# Mutating a nanobody against a YhcH/YjgK/YiaL family protein

The starting design is a 124-residue nanobody set against strands and loops of its target, a YhcH/YjgK/YiaL family protein from Fusobacteriaceae. All structures and binding changes here are computed, and none is confirmed by measurement.

Target sequence: MIFGQMNELKFYKGISSGLDMAIEAIENGSYINGVVGKNELDGDNVFFNLQECKTKVLEECFFEGHKKYIDIHVVIDGEEGIGYSLKDSLKEKTEYNEESDFQVLEGTEEYRLNMTKDNFLIVFPDEPHMPLIAKNNEPKELKKVVFKIKY

Starting design: QVQLVESGGGLVQPGGSLRLSCAASGFILTYTWMNWVRQPPGKGLEWVSGILLEHGVTTYADSVEGRFTIIRDNDKKMVYLQMTSLKTEDTAVYYCAREIPPGFKKKDLSKPVEGQGTQVTVSS

Numbering is sequential along each chain and follows no antibody scheme. Binder Tyr31, Trp33 and Leu52 gather around target Phe62, while binder Leu52, His55 and Val57 lie against target Phe102. Salt bridges join binder Glu99 to target Lys56 and binder Lys111 to target Glu60. Each step mutates the best design so far and is compared with it.

## Step 1: Glu54Leu

Predicted affinity decreases following Glu54Leu. The glutamate only grazes target Gln51, and the leucine variant cannot be placed reliably on the target. So light a contact does not explain the loss. Glu54 stays.

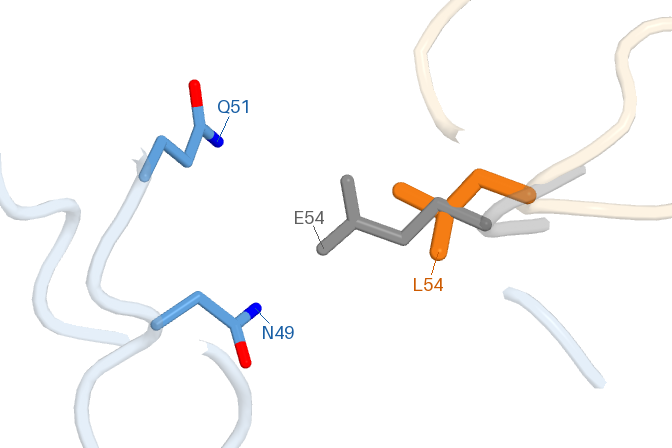
Glu54Leu beside target Asn49 and Gln51, with the old side chain gray, the new one orange and target residues blue. Each close-up shows one of several predicted models, with close polar atoms joined by dashes; the text follows the consensus of the predictions, so the two can differ.

## Step 2: Tyr31Phe

As a result of Tyr31Phe, modelled affinity is lost. The tyrosine rests against target Phe62, Glu64, Pro131 and Leu132 and hydrogen-bonds to Glu64. Phenylalanine keeps the ring but lacks the hydroxyl, which suggests that a polar group matters here, although the variant has no dependable pose to inspect. The mutation is dropped.

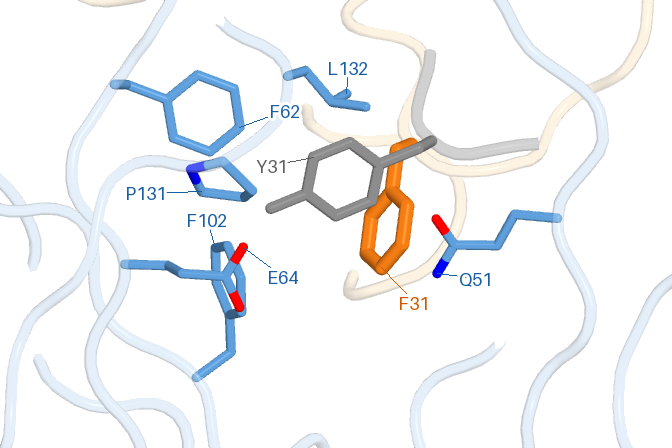
Tyr31Phe among target residues including Phe62, Glu64, Pro131 and Leu132.

## Step 3: Ile28Lys

For Ile28Lys, the computed binding verdict is neutral. Isoleucine leans on target Glu52, whereas lysine donates a hydrogen bond to that residue's backbone. One contact appears to replace another of similar worth, and Ile28 is retained.

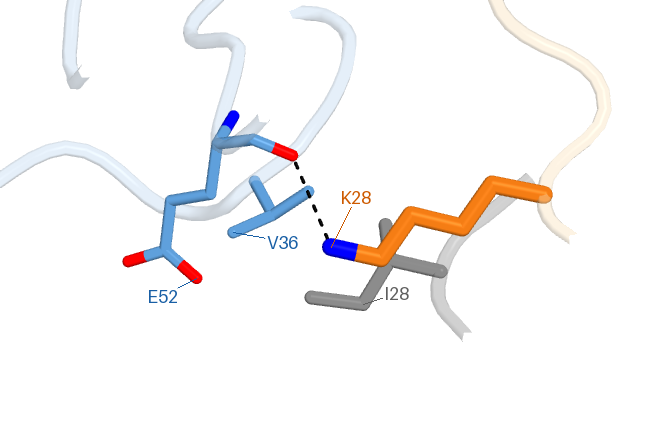
Ile28Lys with target Val36 and Glu52.

## Step 4: Tyr31Ile

Expected affinity falls after Tyr31Ile. No reliable binding arrangement emerges for the variant. Isoleucine is branched and nonpolar, so it cannot replace the hydrogen bond to target Glu64, and hydrophobicity alone again seems insufficient here. The starting design remains the best so far.

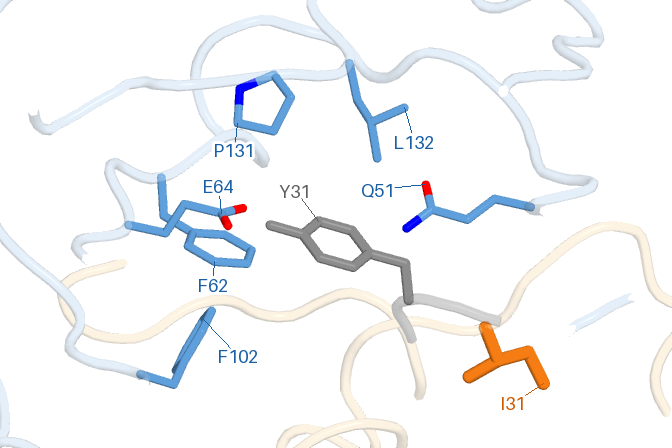
Tyr31Ile, laid onto the earlier design's pose, with target residues including Phe62, Glu64 and Leu132.

## Step 5: Pro102Ser

With Pro102Ser, predicted affinity is neither gained nor lost. Proline only brushes target Lys93, while the serine backbone hydrogen-bonds to the backbone of target Glu59. The new bond may offset the loss of proline's rigidity. The mutation is not carried forward.

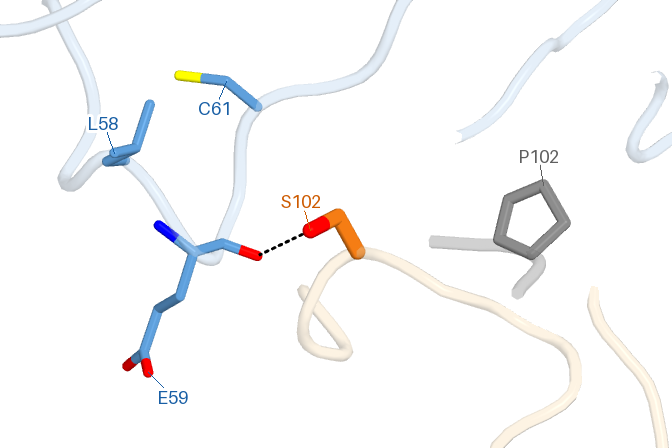
Pro102Ser near target Leu58, Glu59 and Cys61, with the old binder laid onto the new pose.

## Step 6: Pro112Tyr

The modelled binding verdict on Pro112Tyr is strongly favorable. Proline has no lasting contact with the target, but tyrosine lies against target Glu60 and hydrogen-bonds to both Glu59 and Glu60. Its long aromatic side chain carries a hydrogen-bond donor, which plausibly suits this acidic helical patch.

Elsewhere, binder Phe104 settles against target Glu59. Binder Thr30 leaves target Gln51, binder Tyr31 leaves target Pro131, and binder His55 loses its backbone hydrogen bond to target Ser100. The gains apparently outweigh these losses, and Tyr112 is carried forward.

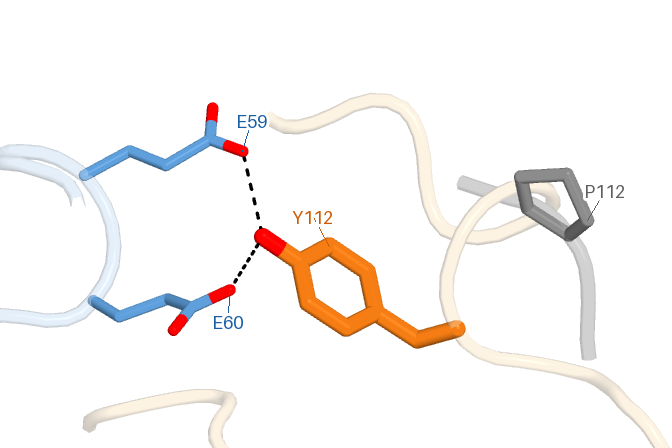
Pro112Tyr beside target Glu59 and Glu60, with the old binder laid onto the new pose.

## Step 7: Tyr31Asn and Lys107Arg

Computed affinity increases following Tyr31Asn and Lys107Arg. By now Tyr31 has a backbone hydrogen bond to target Lys56 and touches target Phe62 and Leu132. Asparagine preserves these contacts and exchanges the hydrogen bond to target Glu64 for a side-chain bond to Lys56, whose amino group suits an amide oxygen. Binder Thr30 regains target Gln51, while binder Pro102 loses contact with target Val104.

Lys107 only skims target Glu59, and arginine finds no steady partner. The contacts point toward position 31, but neither mutation is tested alone, so the credit belongs to the pair. Both are carried forward.

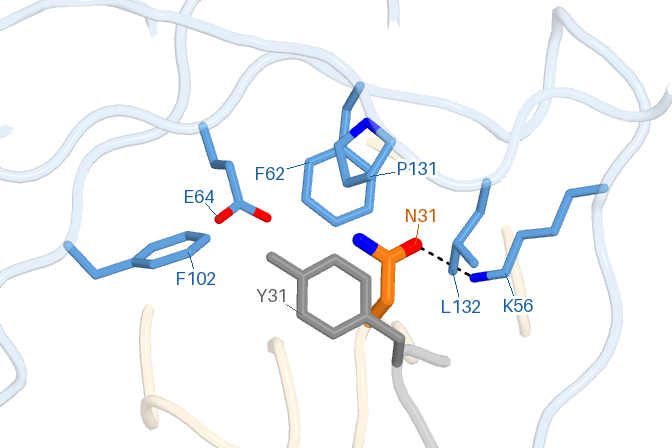
Tyr31Asn among target residues including Lys56, Phe62, Glu64 and Leu132.

## Step 8: Leu52Trp

Leu52Trp results in a loss of predicted affinity. Leucine touches both target Phe62 and Phe102, whereas tryptophan keeps only Phe62. Binder Asn31 loses its side-chain bond to target Lys56 and its contact with Phe62, and binder Thr30 leaves target Gln51, although binder Pro102 regains target Val104. The bulky indole probably disturbs the fit around these aromatic rings. Leu52 stays.

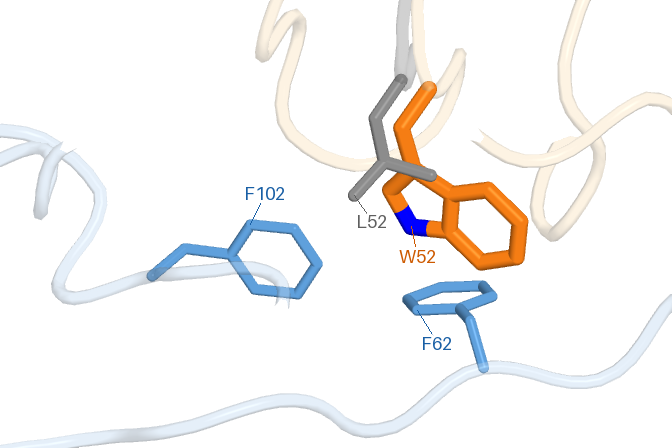
Leu52Trp with target Phe62 and Phe102.

## Step 9: Thr30Trp

For Thr30Trp, the expected effect on binding is neutral. Threonine rests on target Gln51, and tryptophan extends that contact to target Gly37 and Asn49. Binder Glu99 also gains packing against target Lys56. Covering more of this largely polar surface seems to earn little, and Thr30 is retained.

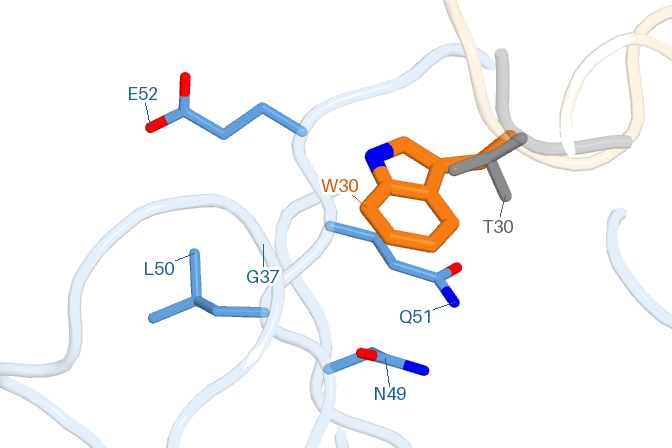
Thr30Trp with target residues including Gly37, Asn49 and Gln51.

## Step 10: Pro102Thr

Modelled affinity drops sharply after Pro102Thr. Proline now lies against target Lys93, and threonine keeps that contact while adding target Val104. However, target Glu59 loses both its packing with binder Phe104 and its hydrogen bond with binder Tyr112. A reasonable inference is that proline shapes the loop that presents those residues. Pro102 stays.

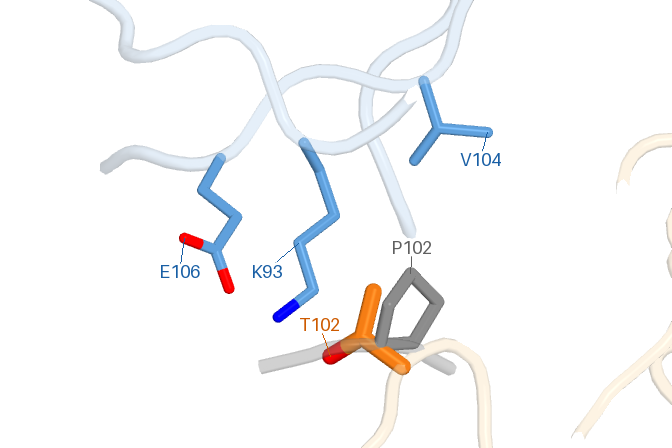
Pro102Thr with target Lys93, Val104 and Glu106.

## Step 11: Lys111His

Lys111His brings neither gain nor loss in computed affinity. The lysine now forms a salt bridge with target Glu59, while histidine makes no persistent contact. The bridge appears dispensable, perhaps because binder Lys106 pairs with the same glutamate. The best design so far keeps Lys111.

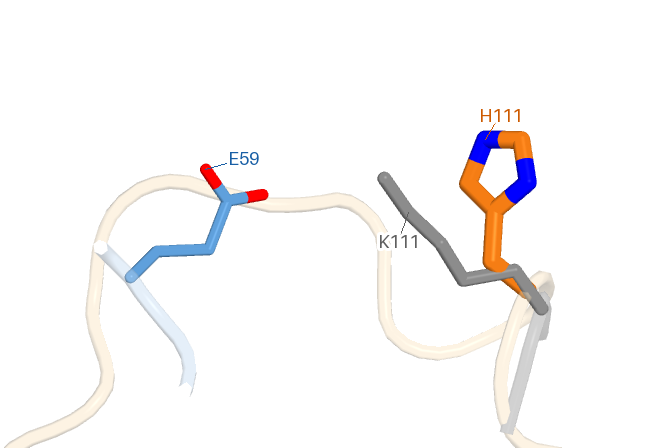
Lys111His with target Glu59.

## Step 12: Tyr112Met

The predicted binding verdict on Tyr112Met is strongly unfavorable. Methionine loses the hydrogen bonds to target Glu59 and Glu60 and scarcely reaches the latter. Renewed contact between binder Pro102 and target Val104 does not compensate. A flexible, nonpolar chain seems a poor partner for these carboxylates, and Tyr112 stays.

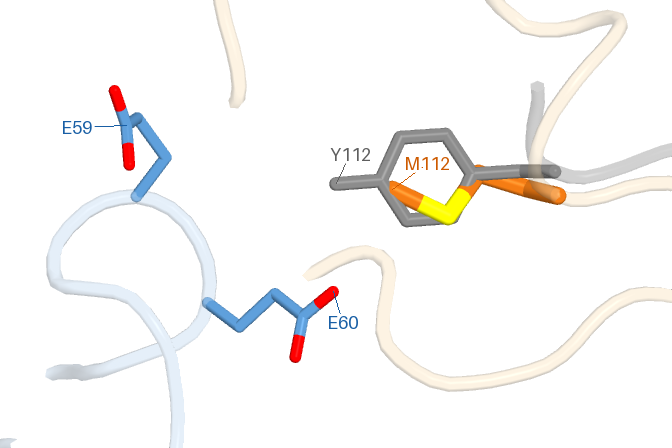
Tyr112Met with target Glu59 and Glu60.

## Step 13: Thr59Arg

Expected affinity decreases following Thr59Arg. Threonine just grazes target Thr94. Arginine makes fuller contact there but brings its positive charge close to target Lys93. That repulsion may explain the loss, even though a close approach of like charges between binder Glu99 and target Glu60 disappears. Thr59 is retained.

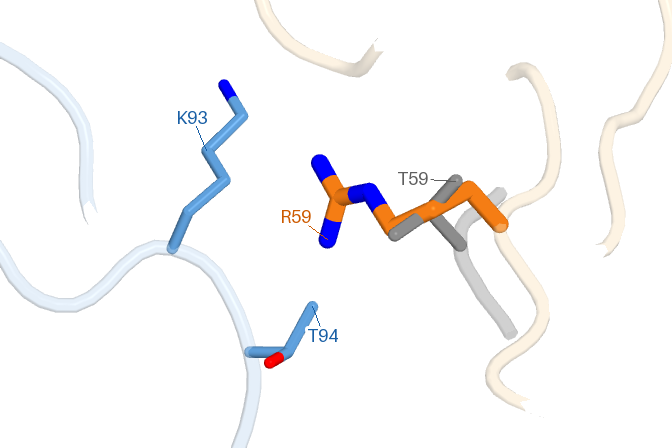
Thr59Arg with target Lys93 and Thr94.

## Step 14: Thr58Ala

As a result of Thr58Ala, modelled affinity is neither gained nor lost. Threonine has only a marginal contact with target Thr94, and alanine has no steady one, so this side chain probably contributes little. The mutation is not adopted.

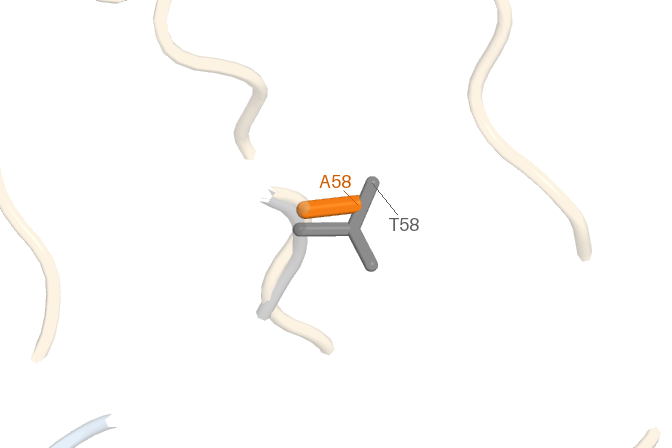
Thr58Ala, with no target residue close enough to be drawn.

## Step 15: Thr30Leu

For Thr30Leu, the computed binding verdict is unfavorable. Leucine gives up the contact with target Gln51, and neighboring binder Asn31 loses its side-chain bond to target Lys56 and its packing against target Leu132. Since tryptophan is tolerated here, the disturbance of Asn31 is a likelier cause than size alone. Thr30 stays.

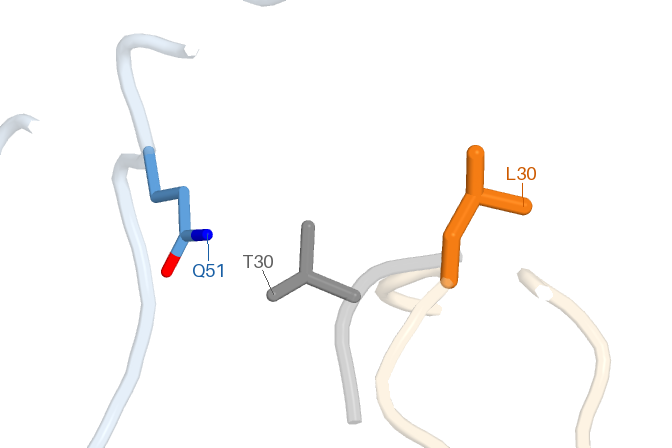
Thr30Leu with target Gln51.

## Step 16: Pro102Asp

Predicted affinity declines after Pro102Asp. Aspartate turns the packing against target Lys93 into a salt bridge, but it also approaches negatively charged target Glu106. Binder Phe104 leaves target Glu59, as it does with Pro102Thr. These costs appear to outweigh a new hydrogen bond from binder Arg107 to the backbone of target Glu59 and the relief of repulsion between binder Glu99 and target Glu60. Pro102 is retained.

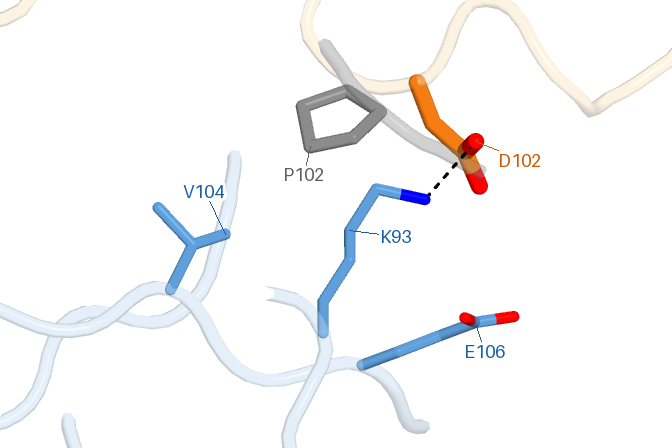
Pro102Asp with target Lys93, Val104 and Glu106.

## Step 17: Phe104Pro and Tyr112Gly

With Phe104Pro and Tyr112Gly, much modelled affinity is lost. Position 104 trades its contact with target Glu59 for one with target Glu106, and glycine keeps none of the tyrosine's contacts with target Glu59 and Glu60. Both aromatic rings are thus removed from the acidic patch. Step 12 suggests that losing the tyrosine could be enough, but the two effects cannot be separated here. Neither mutation is kept.

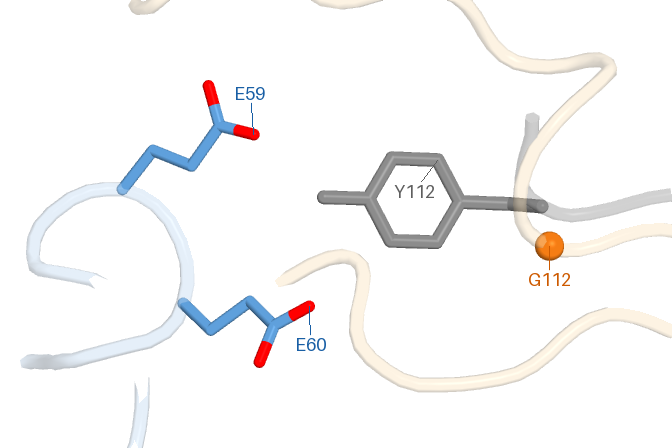
Tyr112Gly with target Glu59 and Glu60.

## Step 18: Asn31Trp and Trp33Tyr

The expected binding verdict on Asn31Trp with Trp33Tyr is strongly unfavorable. Trp31 touches target Gln51, Glu64, Phe102 and Leu132 and keeps the backbone bond to target Lys56, but it lacks asparagine's side-chain bond to that lysine and its contact with target Phe62. Tyr33 holds target Phe62 but no longer reaches target Val104. Either change, or both, could be responsible, and both are dropped.

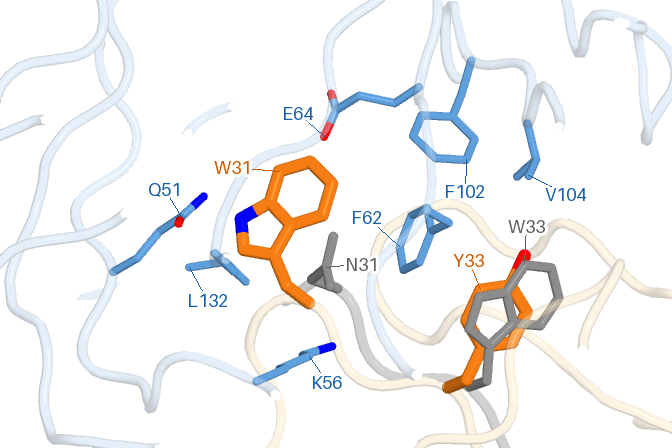
Asn31Trp and Trp33Tyr among target residues including Lys56, Phe62, Glu64 and Val104.

## The final design: Tyr31Asn, Lys107Arg and Pro112Tyr

The best design overall is the one from step 7. It is predicted to bind far better than the start, with moderate confidence in its modelled interface.

Final design: QVQLVESGGGLVQPGGSLRLSCAASGFILTNTWMNWVRQPPGKGLEWVSGILLEHGVTTYADSVEGRFTIIRDNDKKMVYLQMTSLKTEDTAVYYCAREIPPGFKKRDLSKYVEGQGTQVTVSS

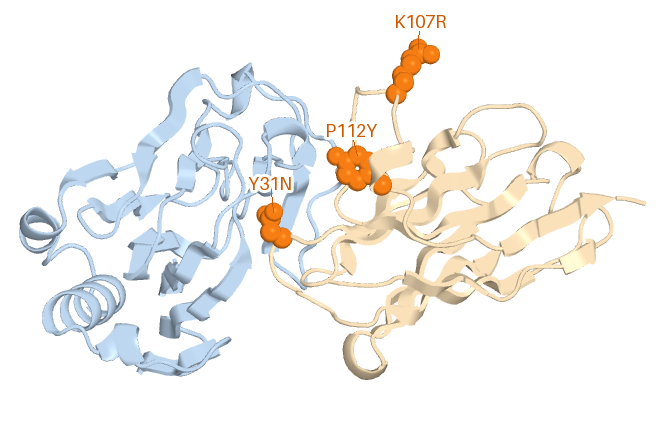
The final complex, with the target pale blue, the binder pale orange and the side chains that differ from the start as orange spheres.

## What this target wants from a binder

At target Glu59 and Glu60, the predictions favor tyrosine at binder position 112, where it can both pack and hydrogen-bond. Binder Phe104 and Lys106 meet the same patch. Once Tyr112 is present, proline is preferred at binder position 102, probably for loop shape.

Around target Phe62, Phe102 and Val104, the predictions favor well-fitted hydrophobic side chains: leucine at binder position 52 and, less certainly, tryptophan at 33. Binder position 31 appears to need a side chain that makes a hydrogen bond while touching target Phe62, as asparagine does in bonding to target Lys56. Binder positions 28, 58 and 111 tolerate the substitutions tried, and position 30 accepts threonine or tryptophan.

In the binder, the predictions argue against purely nonpolar side chains at 31 and 112, leucine at 30, extra bulk at 52, and charges placed near like charges on target Lys93 or Glu106.